# Fitting a helical minibinder to a DUF3168 protein

The starting design is a 65-residue minibinder whose two helices and connecting loop rest against a DUF3168 domain-containing protein from Massilia. All structures and outcomes described here are computed predictions, not laboratory measurements.

Target sequence: MTPHEQIRLVLGELAGGRVFPGIADAGTPTPYVTFQVIGGPPINFITGEVPAKRFMRVQINVWSDTSIEAFEVVEQVENAFHAEKVLQMEVLTNPSDTYDELTEHRGAMQEFQLFL

Starting design: MTPAERARRRARLVRIFRRLERQVNSIHDYYVDRGQLFPPEVKRRLTDLTDRMLRADAAYQELAQ

Structure prediction before any mutation:
Amino acid sequence: MTPHEQIRLVLGELAGGRVFPGIADAGTPTPYVTFQVIGGPPINFITGEVPAKRFMRVQINVWSDTSIEAFEVVEQVENAFHAEKVLQMEVLTNPSDTYDELTEHRGAMQEFQLFL
Amino acid sequence: MTPAERARRRARLVRIFRRLERQVNSIHDYYVDRGQLFPPEVKRRLTDLTDRMLRADAAYQELAQ
């Protein structure tokens, strides 16, 4: 299972299932979650078949009409990662405010280390 | 380098990668089965093992084609 597939599986019930790698489609209802695996070389190990596990930095963004809801949902993300023992989650940052000028959505951003 | 030599070097890198991968998975399974986070020493060991796997993968990819 790829890191993106694992993250989506663990988070899949949050925000009504609106959990997307990278960017959500235009017109996606709030709240929704986007995630990005940050740093390191690509996970195209030797055979290209099964991803090797390694420590990865994952950025979570929750988008909403309100910052309060965005922060509530990112707390749910942290709890979901914590509950999955296989992920070996460590919090790297406190949640912080962000803003998407194109959608005018309020964001909550947090970064985690996962073993994926 | 001949195509045969290239194939042999790639096969060796696969074996190295798979050996390292088994070590990483064994360590990970041990701590998950016990419901424990990795201690700092184990994190350093896993970081070393996974760095070696990435280097083996990079070397393998350079021999592709």

The binder's V14, F17 and D57 meet a target loop carrying F45 and I46. Its V24, H28, F38 and L46 gather around the target's strand residues F55 and F115. Nearby, the binder's loop forms backbone hydrogen bonds to target Q88, and binder K43 makes a salt bridge with target E90.

## Step 1: F38M + Y60S

F38M + Y60S scores above the starting design and is carried forward. In the binder's loop, methionine keeps the backbone hydrogen bond to target Q88 but gives up phenylalanine's contacts with target F55 and F115. On helix 2, serine touches target I46, where tyrosine has no steady partner. Either replacement could account for the gain.

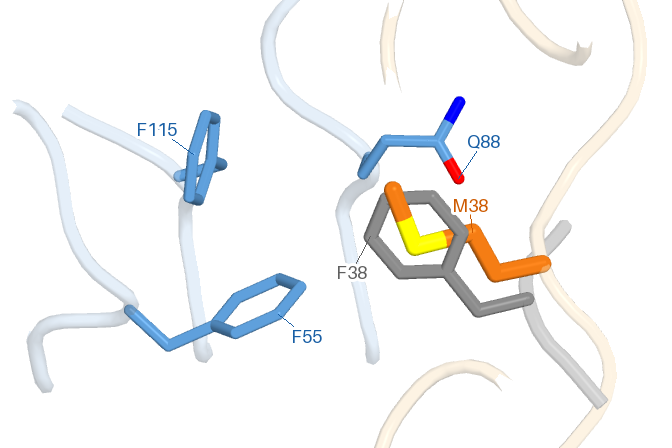
F38M is shown with the old side chain in gray, the new one in orange, and target F55, Q88 and F115 in blue. Throughout, dashed lines are the polar contacts of just the one model drawn; the text goes by what most predictions agree on, which may be fewer bonds.

## Step 2: L54A + A56V + Q61L

With L54A + A56V + Q61L, the binder scores above the best design so far and takes its place. These helix 2 positions keep their target partners: I43 for position 54, marginally I46 for 56, and F45 for 61. Nonpolar leucine may suit the aromatic ring better than glutamine does, but no replacement is tested alone.

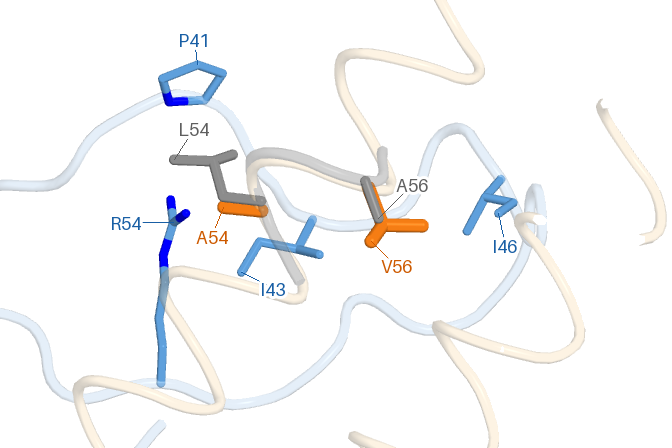
L54A and A56V appear with target P41, I43, I46 and R54.

## Step 3: A54L + D57H + S60K

A54L + D57H + S60K scores below the best design so far and is dropped. Histidine lacks aspartate's hydrogen bonds to the target backbone at N44, F45 and I46. Leucine meets target F45 and P51 instead of I43, and lysine finds no lasting contact. The binder shifts, and its R10, V14 and F17 all leave target I46, suggesting a disturbed fit along this loop.

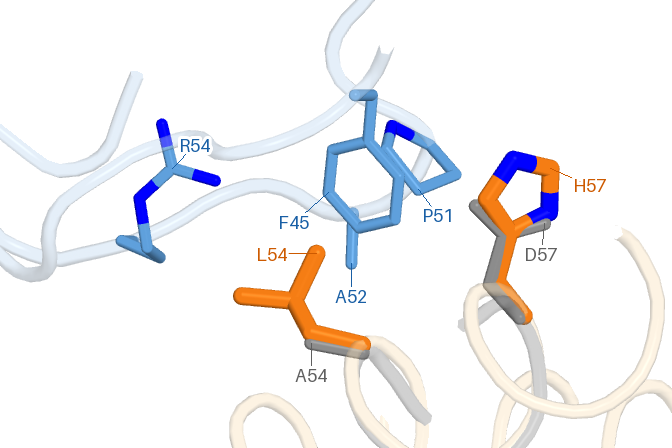
D57H and A54L are shown near target F45, P51, A52 and R54, with the old binder laid onto the new pose.

## Step 4: L46F

On its own, L46F scores far below the best design so far, so leucine stays. On helix 2, that leucine nestles against target F55 and F115, whereas the variant cannot be placed reliably. A larger, rigid ring probably does not fit the space.

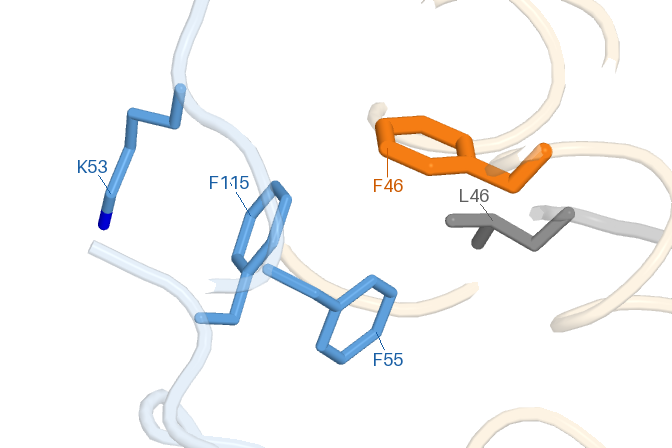
L46F is drawn beside target K53, F55 and F115.

## Step 5: T50D + M53Y

The pair T50D + M53Y scores far below the best design so far and is discarded. Beforehand, binder T50 rests on target R54, and binder M53 grazes target I43 and A52. Afterwards, no dependable arrangement emerges. Aspartate could in principle pair with arginine, but burying its charge or accommodating tyrosine may cost too much.

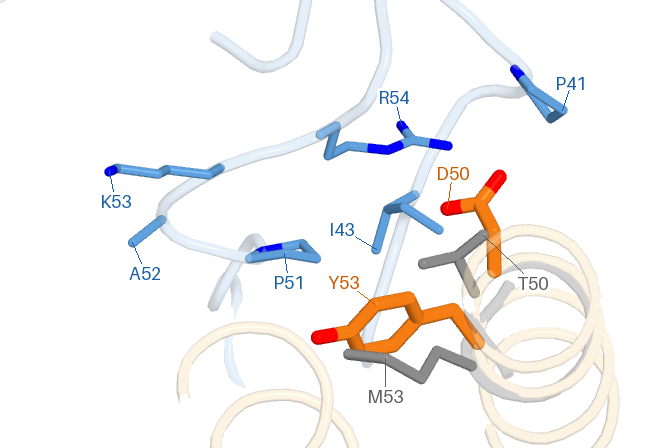
T50D and M53Y appear among target residues including I43, A52 and R54.

## Step 6: V24S + K43Y + D57W

V24S + K43Y + D57W scores far below the best design so far and is not kept. Binder V24 only brushes target F115, but lysine bonds to target E90 and Q113, and aspartate to the target's loop backbone. Losing both charged side chains is a plausible cause, though the variant's placement is too uncertain to tell.

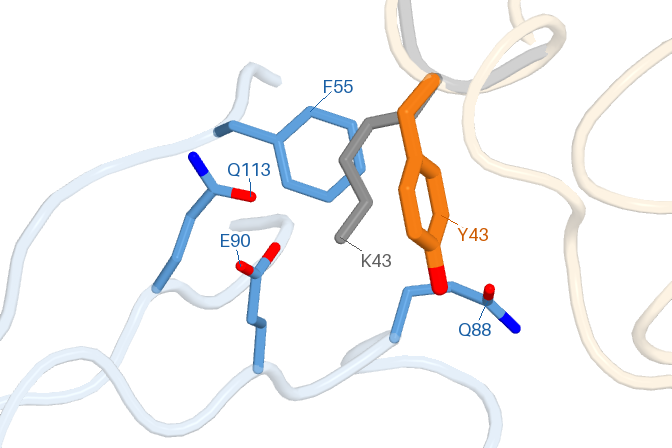
K43Y is shown with target F55, Q88, E90 and Q113, the variant laid onto the earlier design's pose.

## Step 7: F17V + M38L

Together, F17V + M38L score far below the best design so far, which stands. Binder F17 reaches from helix 1 across target I43, I46 and T47, while binder M38 lies against target F55 and Q88. The variant has no trustworthy placement. Valine may be too short to span that surface, or branched leucine may fit less readily than flexible methionine.

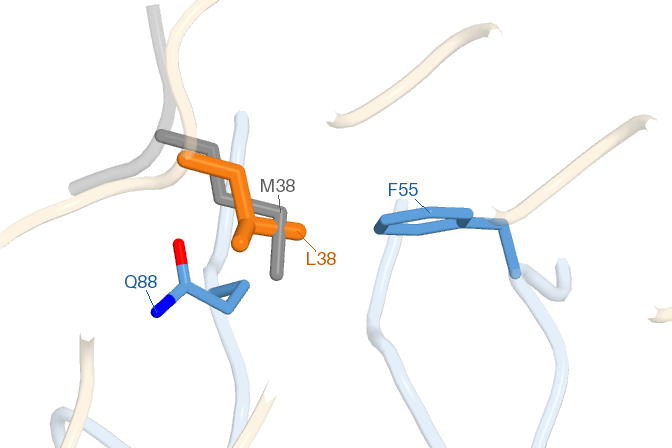
M38L is drawn with target F55 and Q88.

## Step 8: V32I + L37I + K43S

V32I + L37I + K43S scores far below the best design so far and is set aside. The isoleucines replace side chains touching target V86 and Q88, and serine cannot reproduce lysine's salt bridge to target E90. That loss may matter, but the new contacts are unresolved and the effects are not separated.

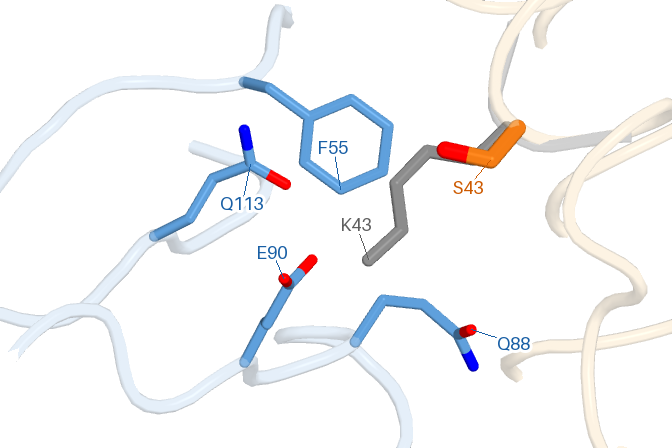
K43S appears near target F55, Q88, E90 and Q113, with the variant superimposed on the earlier design's pose.

## Step 9: K43R

K43R scores above the best design so far and is adopted. On helix 2, arginine retains lysine's contact with target F55, salt bridge to E90 and hydrogen bond to Q113. It also lies against target E90 and hydrogen-bonds to the backbone of target Q88. Its broad guanidinium group probably helps by serving several acceptors at once.

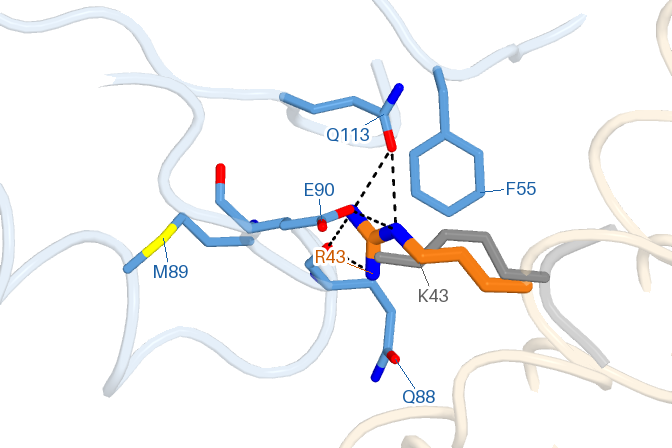
K43R is shown among target F55, Q88, M89, E90 and Q113.

## Step 10: L46I + S60G

L46I + S60G scores about level with the best design so far and is not adopted. Isoleucine preserves the contacts with target F55 and F115, while glycine only skims target F45 and I46, which serine touches more fully. Binder V24 and M38 gain contact with target F115 and F55, respectively, so small gains and losses may cancel.

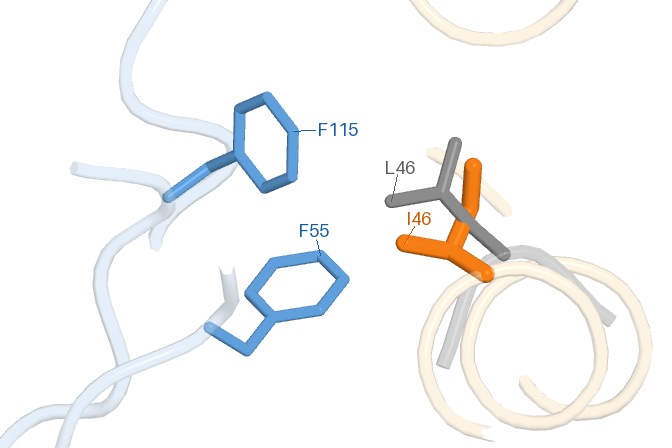
L46I is drawn beside target F55 and F115.

## Step 11: V32I

Alone, V32I scores below the best design so far, and valine stays. Both side chains reach target V86 from helix 1, but the distant binder R10 loses its hydrogen bond to the backbone of target I46. The extra methyl group may nudge the helix, though the local contacts do not explain the result.

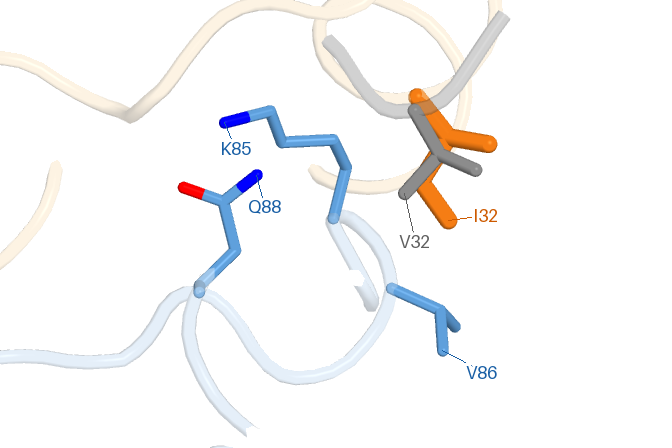
V32I appears with target K85, V86 and Q88.

## Step 12: Q36L

Q36L scores roughly even with the best design so far, which keeps its glutamine. This loop position hydrogen-bonds to target Q88 through its own backbone in both versions, which probably explains why the side chain matters little.

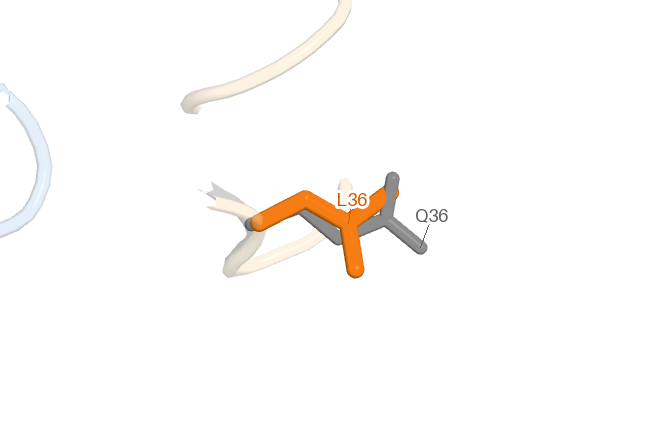
Q36L is shown with no target residue close enough to be drawn.

## Step 13: M53F

The single replacement M53F scores far below the best design so far and is dropped. Phenylalanine settles against target A52, which methionine only grazes. However, binder F17 leaves target I43, binder L61 leaves target F45, and binder D57 loses its hydrogen bond to target I46. The ring seems to gain local contact at its neighbours' expense.

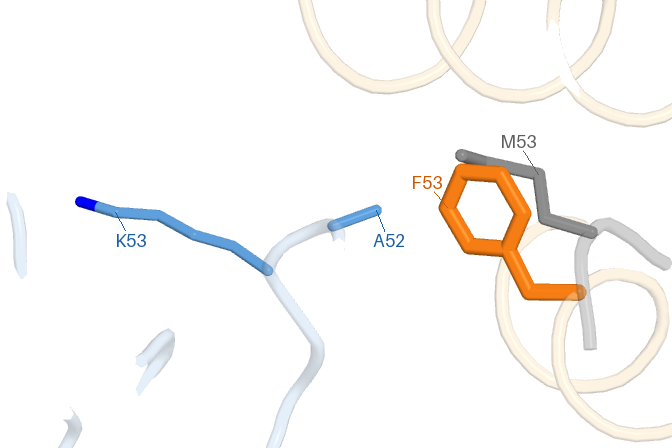
M53F is drawn next to target A52 and K53.

## Step 14: V24I + V32T + D57N

V24I + V32T + D57N scores far below the best design so far and is discarded. Binder positions 24 and 32 keep their contacts. Asparagine still bonds to the target backbone at I46, but not at N44 or F45, and binder L61 loses target F45. Trading a carboxylate oxygen for an amide donor probably suits backbone NH groups poorly, although the other replacements may contribute.

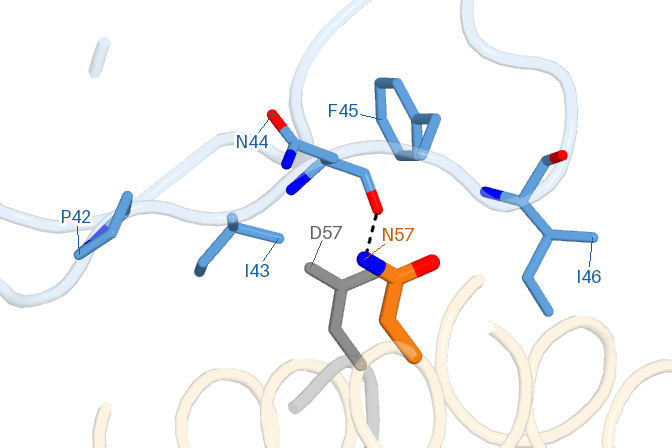
D57N appears beside target P42, I43, N44, F45 and I46.

## Step 15: R43K + S60Y

Restoring two starting residues, R43K + S60Y scores below the best design so far and is not retained. Lysine lacks arginine's bond to the backbone of target Q88, consistent with step 9. Tyrosine touches target F45 and I46 as serine does, so its share is unclear. Binder R10 also loses its bond to target I46.

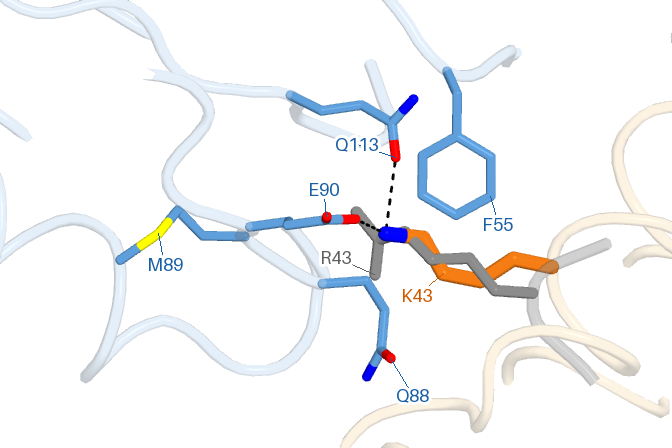
R43K is shown with target F55, Q88, M89, E90 and Q113.

## Step 16: R18K + Y31K + A64L

R18K + Y31K + A64L scores far below the best design so far and is dropped. Binder R18 and Y31 make only glancing contact with target T47 and Q88, while binder A64 sits against target F45. Leucine might crowd that ring, but the variant cannot be positioned reliably and the cause remains open.

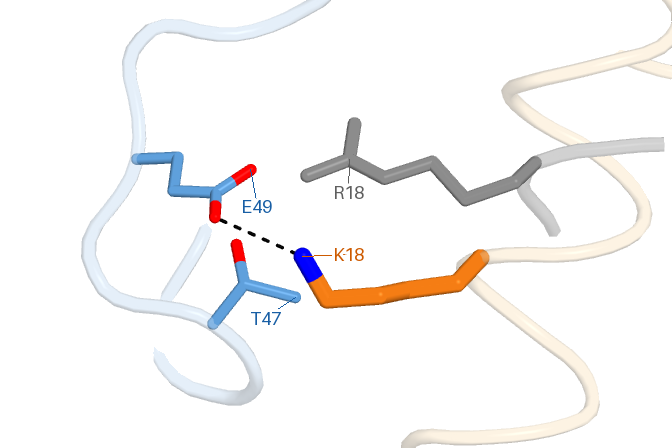
R18K is drawn near target T47 and E49.

## What the target wants from a binder

The best design overall comes from step 9 and carries F38M + K43R + L54A + A56V + Y60S + Q61L. It scores far above the start, and its interface is predicted with confidence.

Final design: MTPAERARRRARLVRIFRRLERQVNSIHDYYVDRGQLMPPEVRRRLTDLTDRMARVDAASLELAQ

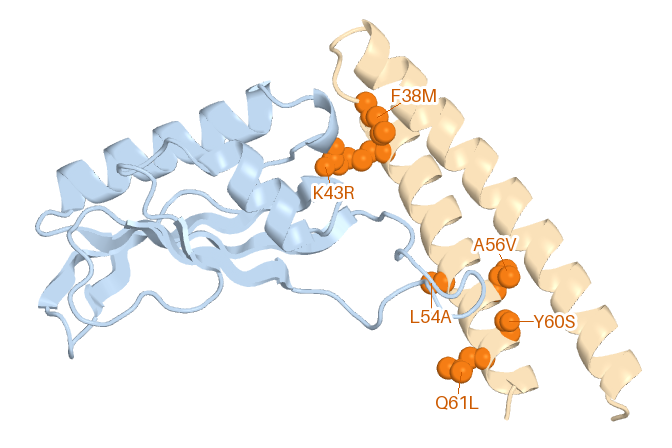
The whole final complex shows the target in pale blue, the binder in pale orange, and side chains that differ from the start as orange spheres.

At the target's I43–T47 loop, the predictions favor aspartate at binder position 57 to accept backbone hydrogen bonds. Around it, the binder's V14, F17 and L61 supply nonpolar cover, its A54, S60 and A64 are small, and its R10 adds a bond to the target backbone.

At target F55 and F115, they favor an aliphatic side chain at binder position 46, either leucine or apparently isoleucine. They prefer arginine at position 43 to engage target Q88, E90 and Q113. Binder H28 and V32 cover target V86, while the binder's loop holds target Q88 through backbone bonds, leaving position 36 tolerant of leucine.

The clearest thing to avoid is added bulk: phenylalanine at binder position 46 or 53 and, less severely, isoleucine at 32. Removing the charge at 43 or 57, or shrinking binder F17, also appears unfavorable, though that evidence comes only from combined replacements.